# Side-chain edits in a minibinder for an HTH cro/C1-type domain-containing protein

The surface covered by the binder consisted mostly of loops and short strands on the target, an HTH cro/C1-type domain-containing protein. It offered exposed backbone, prolines, aromatic rings and scattered charges, which the 94-residue minibinder met largely with its own strands.

Target sequence: MCVVSLNTACTISGMDEWIKAIRAELARQNITQDQLAERLGYTQGAVGHWLNGRREPKLADINRMLNELGLPGLSIGGGNVEPANISPAQAPDTYPYPVISSVVAGNWAEAEEPWPLGEADEFEYSSYRGAGLCFWLLVKGDSMTAPFGDSFPDGTLVLVDTGLEALPGRLVVAKRVQDNEATFKQLVSDAGQLFLKPLNPAYQMLPIDQETKFIGVIRESRRRYY

Starting binder: HHHRLRVRLRIRAQFDDDRARIELEFGGFEIEVDVEKRRRRGERVYRIEIEVEFRGERRRLQFVVRRRNRVPLYFPFRGGQAIYIELDLPVERD

This is the structural model for those sequences.
Amino acid sequence: MCVVSLNTACTISGMDEWIKAIRAELARQNITQDQLAERLGYTQGAVGHWLNGRREPKLADINRMLNELGLPGLSIGGGNVEPANISPAQAPDTYPYPVISSVVAGNWAEAEEPWPLGEADEFEYSSYRGAGLCFWLLVKGDSMTAPFGDSFPDGTLVLVDTGLEALPGRLVVAKRVQDNEATFKQLVSDAGQLFLKPLNPAYQMLPIDQETKFIGVIRESRRRYY
Amino acid sequence: HHHRLRVRLRIRAQFDDDRARIELEFGGFEIEVDVEKRRRRGERVYRIEIEVEFRGERRRLQFVVRRRNRVPLYFPFRGGQAIYIELDLPVERD
Repeated sequence: MCVVSLNTACTISGMDEWIKAIRAELARQNITQDQLAERLGYTQGAVGHWLNGRREPKLADINRMLNELGLPGLSIGGGNVEPANISPAQAPDTYPYPVISSVVAGNWAEAEEPWPLGEADEFEYSSYRGAGLCFWLLVKGDSMTAPFGDSFPDGTLVLVDTGLEALPGRLVVAKRVQDNEATFKQLVSDAGQLFLKPLNPAYQMLPIDQETKFIGVIRESRRRYY
Repeated sequence: HHHRLRVRLRIRAQFDDDRARIELEFGGFEIEVDVEKRRRRGERVYRIEIEVEFRGERRRLQFVVRRRNRVPLYFPFRGGQAIYIELDLPVERD
């Protein structure tokens, strides 16, 4: 969004930080938009079009306005980036989240940052805006296949939100120290002790300890037929 | 719980040899992207590391892309703020 200020309607009122900063400073210095345009050699109305989001300014134009008002400019670091390589992105109604395996999710729990996503060639969309980073986990096997109630058969995608708190009753993805990959189960409490409960009654509950890492909480499931 | 999408960026990676490094700051977000282009058995492979920091809170991701030219990423932060990034990788064939 360094040069995507004109897409500010992306969320609510659609105001970019640099537009807000310029408007506030113009008011503070009692300078009109036309006076700013005149100082910088722009045509009358050019600044207004930029500040109202009707036209997209270049980064250089944004910085000329900021510098004229005594505000710090926007910066681009690194040797490989040119301002022309930065452009607006459209705000989607839905958000793409990567599809990863239980092995990759398990590595996530063991890694310090950065968080490894593995090969992120597949994405699925959701309108859900996560509290933390989100990903789709592909369910393998039948341990979460249930005869009644919620059931997550083999091949189901479940959306995992890493910013939600794992609480008893919730469907969670967790990594136990002894396991080679993450596991998708229901977190339950019995007699003050926590367990990872498979929804398939043919499987045993797995006890957890203080070294078990919770990766996230399930918010959606999706299955495609044909 | 609804995050405000404060910044939306498309960043085109421009390589110097096999590496592109992008470092920028917008809207209180500090963004670092490091992309390494590799070729394995004739296939293009991009190894991507991206770090986004906002108000002292850091998100860092590391992954490999084989068949995608545009990598969409969504980063939520505390206080209901978020950033959306589309990283454009050039299409190259050997």

All structures and outcomes were computational predictions, and none was confirmed by experiment. Each design was made from, and compared with, the best one so far, called the reference. Edits always refer to the binder.

## Strand faces and their flanking loops

The first design combined H3L and R10A. Binder His3 had no steady target contact, and Arg10 only grazed target Asn85. Predicted binding was about the same, and the starting binder remained the reference. The pose shifted, with Ala10 brushing target Ile76 and Leu3 still free, suggesting that neither original side chain contributed much.

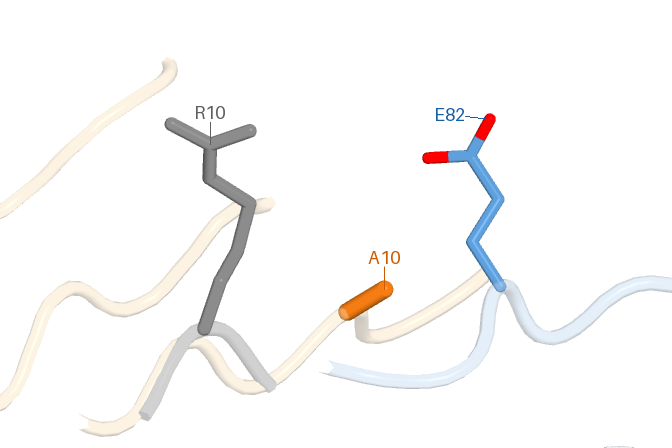
R10A near target Glu82, with the old binder laid onto the new pose; old side chains are gray, new ones orange and target residues blue. These views use one predicted model apiece and draw its polar contacts as dashes; the text counts only contacts that most of the models share.

R8M, F63Y and E86Y came next. Binder Arg8 lightly touched target Cys10 and Thr11, Phe63 rested on target Leu117 and Ala120, and Glu86 had no steady partner. The design underperformed in silico and was dropped. No reliable pose emerged; a hydroxyl at position 63 may suit its nonpolar neighbors poorly, but that edit was not isolated.

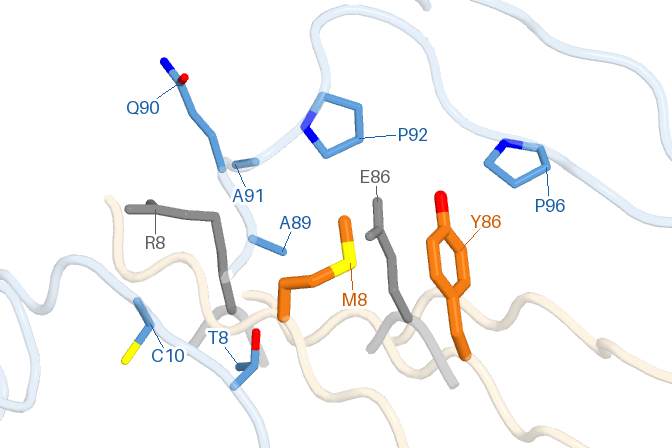
R8M and E86Y, with target residues including Cys10, Ala89, Pro92 and Pro96.

R10M, A82D and Y84W were made together. Binder Arg10 grazed target Asn85, Ala82 lacked a steady contact, and Tyr84 lay against target Pro92 and Pro96. This design was predicted to bind far more tightly and became the reference. In a shifted pose, Asp82 formed a salt bridge with target Arg129, Trp84 covered target Pro92 and Tyr95, and Met10 had no steady partner. Binder Val71 also gained packing on target Phe123. The charge pair and the broader ring plausibly both helped, although their shares could not be separated.

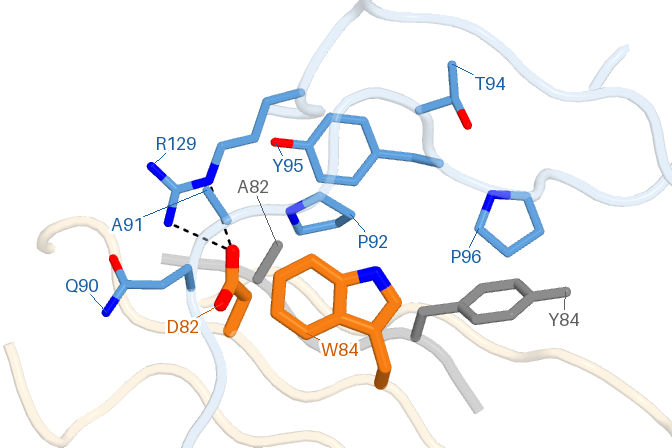
Y84W and A82D, with target residues including Pro92, Tyr95, Pro96 and Arg129.

D16V, R59G and V71I altered binder Asp16, which had no steady contact, Arg59, which leaned on target Leu133, and Val71, which met target Phe123. The calculation strongly disfavored the set, and it was discarded. Without a dependable pose, the cause remained uncertain, although glycine would remove the Leu133 packing and could loosen the binder's fifth strand.

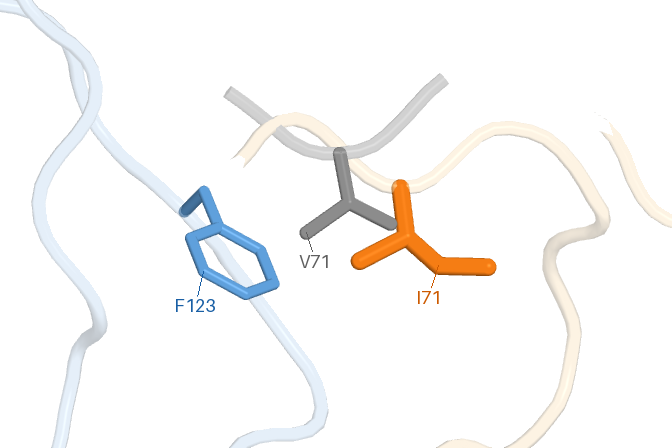
V71I beside target Phe123.

Q14D and V65K changed two lightly engaged binder residues, Gln14 near target Asn80 and Val65 near target Ala120 and Asp121. The pair was predicted to destabilize the complex greatly and was not kept. The binder could not be placed with confidence, so no contacts explained the result.

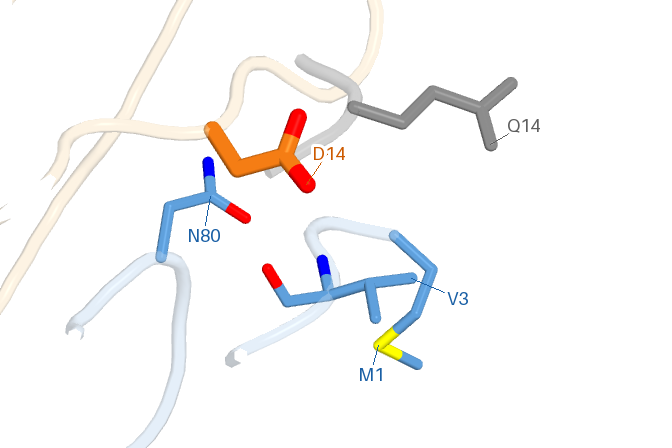
Q14D laid onto the reference pose, with target Met1, Val3 and Asn80.

## The backbone-paired strands

F26Y was paired with R60H. In the reference, binder Phe26 touched target Ile86, while Arg60 lay on target Glu113 and Pro114 and paired its backbone with target Trp115. The modelled interface improved, and both edits were carried forward. Tyr26 reached target Pro72, Gly73, Leu74 and Pro88, whereas His60 preserved the arginine's contacts. Binder Arg58 gained a salt bridge to target Glu113, and Arg8 settled against target Ala89 and Gln90. The tyrosine's wider packing offered one explanation, but either edit could have contributed.

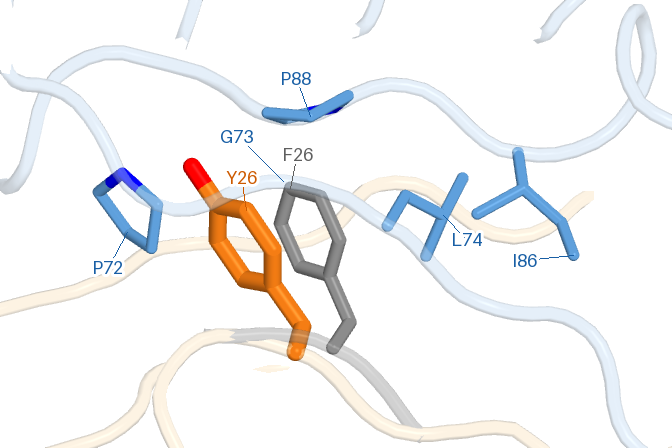
F26Y among target Pro72, Gly73, Leu74, Ile86 and Pro88.

L9I and E25K replaced binder Leu9, which sat on target Pro88, and Glu25, whose backbone paired with target Ser75. Binding was predicted to be weaker, so the reference stood. Lys25 retained the pairing, but Ile9 only skimmed target Ser87, and binder Tyr26 also lost target Pro88. Poorer coverage of that proline was a plausible cause.

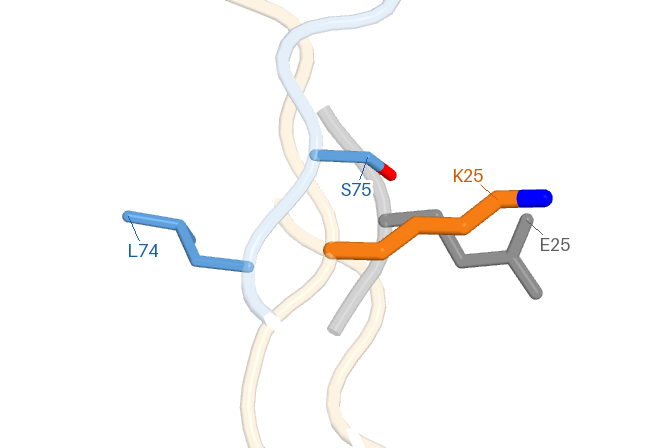
E25K beside target Leu74 and Ser75.

V65M and R66K edited adjacent binder residues. Val65 grazed target Ala120 and Asp121; Arg66 packed and formed a salt bridge with target Glu119, and made a backbone hydrogen bond to Asp121. The design was disfavored by the calculation and set aside. Met65 gained packing on target Asp121 and Phe123, but Lys66 kept only the backbone bond. Losing Glu119 may have outweighed the added packing, even though the positive charge was conserved.

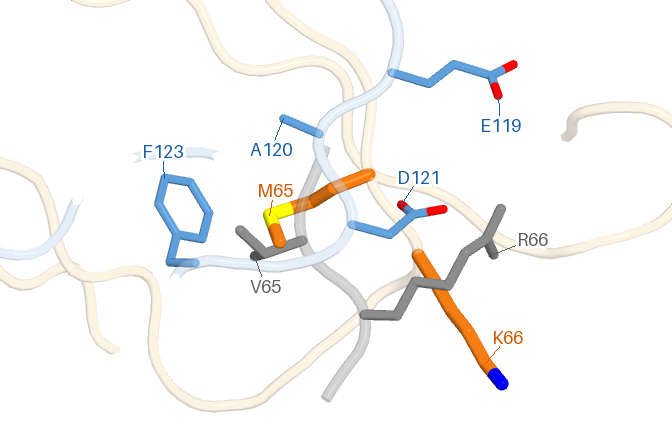
R66K and V65M, with target Glu119, Ala120, Asp121 and Phe123.

Another design carried L61K, F63Q and R67P. Binder Leu61 loosely bordered target Pro114, Trp115, Leu117 and Leu133, Phe63 lay on target Leu117 and Ala120, and Arg67 made a backbone hydrogen bond to target Asp121. It underperformed severely in silico and was rejected. No trustworthy pose was obtained. Polar side chains probably suited this nonpolar patch poorly, and proline cannot donate a backbone hydrogen bond.

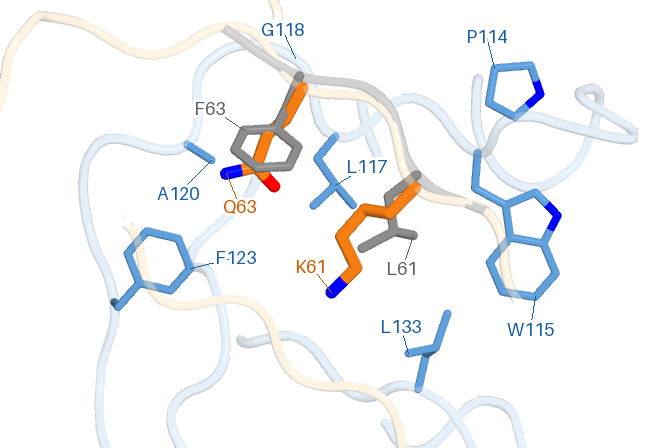
L61K and F63Q laid onto the reference pose, with target residues including Trp115, Leu117, Ala120 and Leu133.

## The aromatic patch around target Tyr95

Y74F, made alone, removed the hydroxyl from binder Tyr74, which packed against target Tyr95, Pro96 and Tyr97 and hydrogen-bonded to target Arg129. The calculation favored the edit, and this design became the reference. Phe74 kept the ring contacts and packed against Arg129 instead of bonding to it. The hydrogen bond may have been worth less than the cost of stripping water from the hydroxyl.

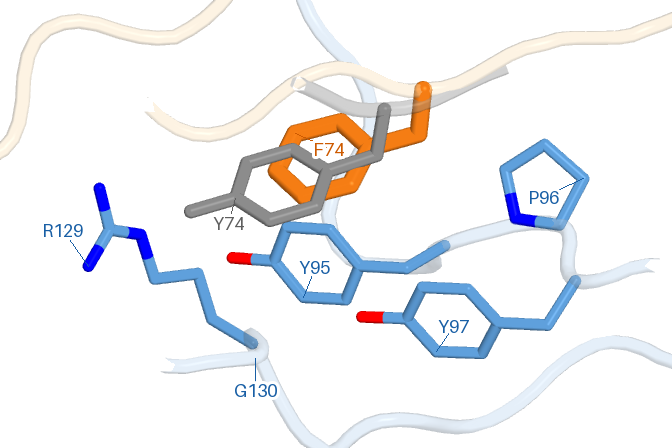
Y74F with target Tyr95, Pro96, Tyr97, Arg129 and Gly130.

F74V then exchanged that ring, with its contacts to target Tyr95, Pro96, Tyr97 and Arg129, for a small branched side chain. The design was predicted to bind much more weakly, and Phe74 was retained. Val74 still touched Tyr95 and Pro96 but no longer reached Tyr97 or Arg129. Together, the two single edits suggested that this site needed the reach of an aromatic ring, and that nonpolar character alone was insufficient.

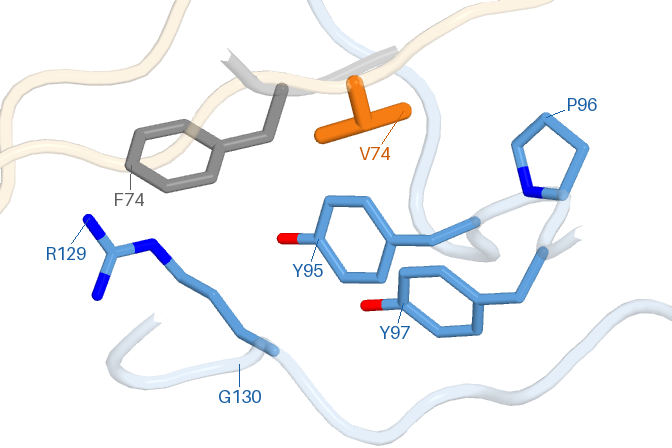
F74V with target Tyr95, Pro96, Tyr97, Arg129 and Gly130.

A20V, R58K and W84R followed. Binder Ala20 had no steady contact, Arg58 formed a salt bridge with target Glu113, and Trp84 covered target Ala91, Pro92 and Tyr95 while bonding to the backbone of target Thr94. The modelled interface deteriorated, and the edits were dropped. In a shifted pose, Arg84 kept Thr94 and Tyr95 but lost Ala91 and Pro92, Lys58 scarcely reached Glu113, and Val20 brushed target Cys2 and Val4. Binder Arg6 and Arg8 also lost contacts. Reduced packing and the missing salt bridge were both possible causes.

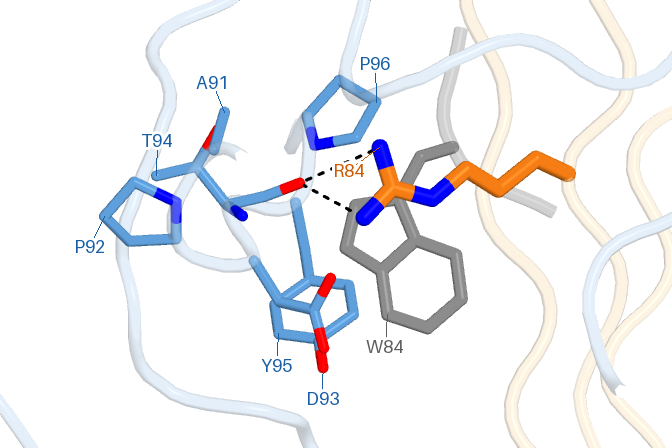
W84R along target residues Ala91 to Pro96.

## Strand edges and neighboring loops

R21K and F77Y involved binder residues that made backbone hydrogen bonds, Arg21 with target Asn80 and Phe77 with target Arg129. The design performed on a par with the reference in silico and did not replace it. Both bonds survived, consistent with contacts that tolerated similar side chains.

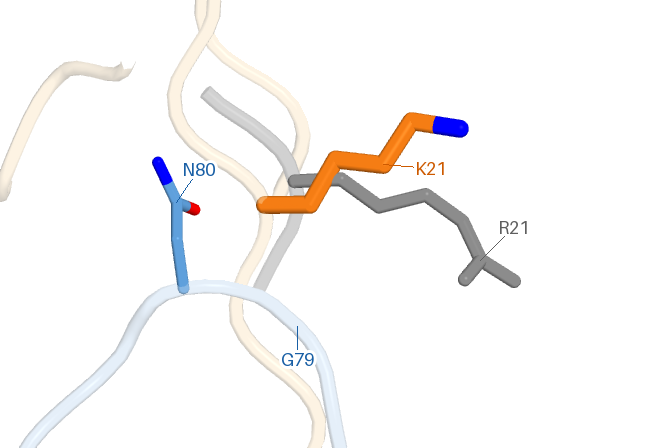
R21K beside target Gly79 and Asn80.

R21Q and L24I changed binder Arg21, paired with target Asn80, and Leu24, which rested on target Ile86. Predicted binding hardly moved, leaving the reference in place. Gln21 lost the pairing and only skirted target Gly78 to Val81, while Ile24 touched target Leu74 as well as Ile86. Either the pairing mattered little or new packing offset its loss.

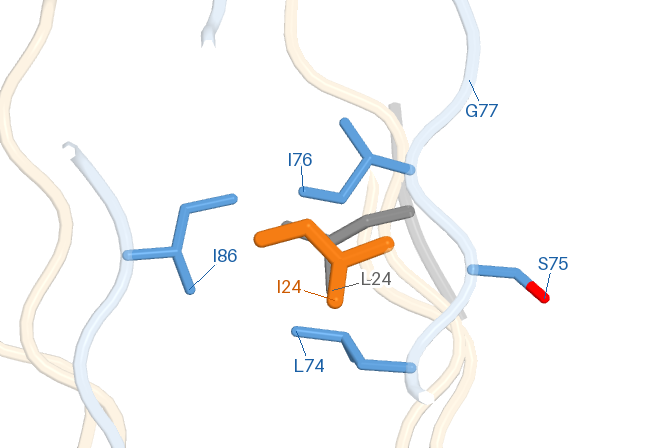
L24I with target Leu74 to Gly77 and Ile86.

H3R, V64I and R67Q were tested together. Binder His3 had no steady contact, Val64 paired with the backbone of target Gly118 and Ala120 and touched target Glu119, and Arg67 held target Asp121 by a backbone bond and a salt bridge. The calculation showed no clear preference, and the reference was kept. Ile64 retained its pairing, while Arg3 and Gln67 had no steady partners. Binder Arg66 took up a salt bridge with Asp121, perhaps compensating, although backbone pairing with target Trp115 was lost.

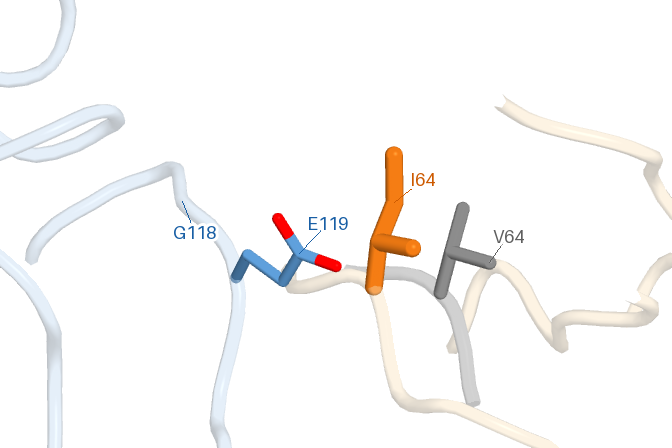
V64I beside target Gly118 and Glu119.

L9K and L61R replaced binder Leu9, on target Pro88, and Leu61, at the fringe of target Pro114, Trp115, Leu117 and Leu133. The edits were predicted to destabilize the complex severely and were not adopted. The pose was too uncertain to interpret. Both designs with a positive charge at position 61 had now fared very poorly, hinting at a need for a nonpolar residue, but neither isolated it.

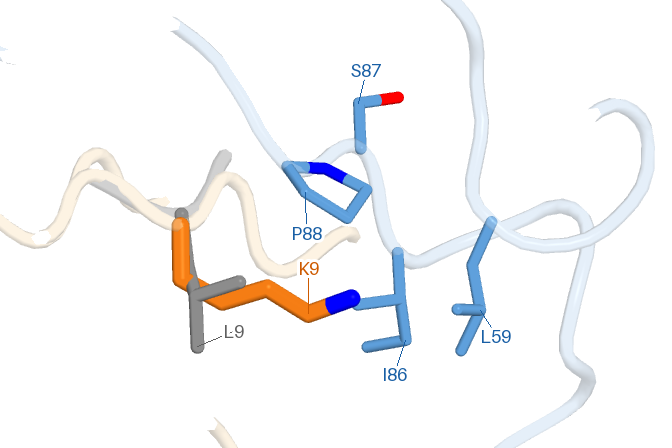
L9K laid onto the reference pose, with target Leu59, Ile86, Ser87 and Pro88.

E23Y, R58K and F77Q altered binder Glu23, which paired with and packed against target Gly78, Arg58, the partner of target Glu113, and Phe77, backbone-bonded to target Arg129. The design underperformed in silico and was not retained. The pose shifted, leaving Tyr23 and Lys58 without steady contacts and binder Tyr26 off target Leu74, while Gln77 kept its bond. As in the earlier design with R58K, the lost salt bridge may have contributed.

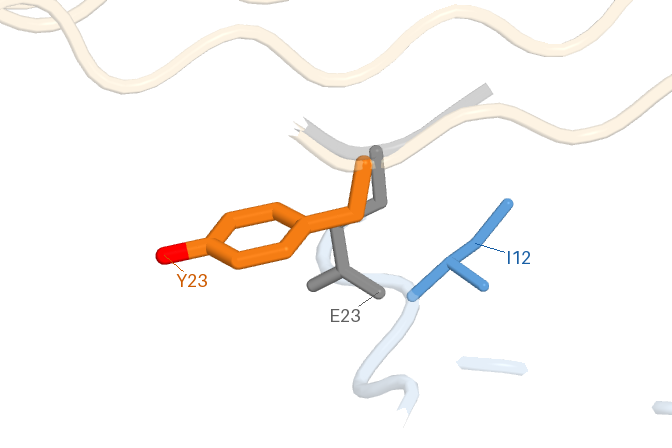
E23Y near target Ile12, with the old binder laid onto the new pose.

## The interface as a whole

The best design carried R10M, F26Y, R60H, Y74F, A82D and Y84W. It was predicted to bind far more tightly than the starting binder, with a confidently modelled interface.

Final binder: HHHRLRVRLMIRAQFDDDRARIELEYGGFEIEVDVEKRRRRGERVYRIEIEVEFRGERRHLQFVVRRRNRVPLFFPFRGGQDIWIELDLPVERD

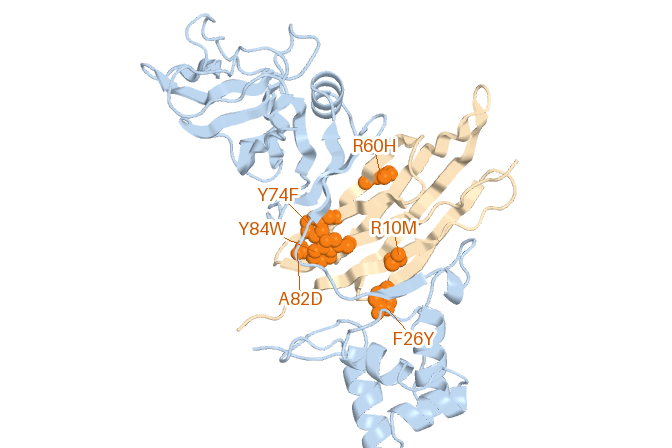
The final complex, with the target pale blue, the binder pale orange and side chains that differ from the start as orange spheres.

The predictions favored a binder whose first, second and fifth strands paired with target backbone, supported by aromatic packing. The clearest preference was for phenylalanine at binder position 74, against target Tyr95, Pro96, Tyr97 and Arg129. Combined edits gave less direct support to Trp84 on target Pro92 and Tyr95, and to Tyr26 and Leu9 around target Pro88. The favored designs also matched charges, placing binder Asp82 by target Arg129, Arg58 by target Glu113 and Arg66 by target Glu119.

The calculations argued against shrinking binder position 74. With the caveat that the other edits came in groups, they also disfavored charged or more polar residues at binder positions 9, 61, 63 and 65, glycine at 59, and lysine in place of Arg58 or Arg66. Binder positions 3 and 21 tolerated the replacements tried.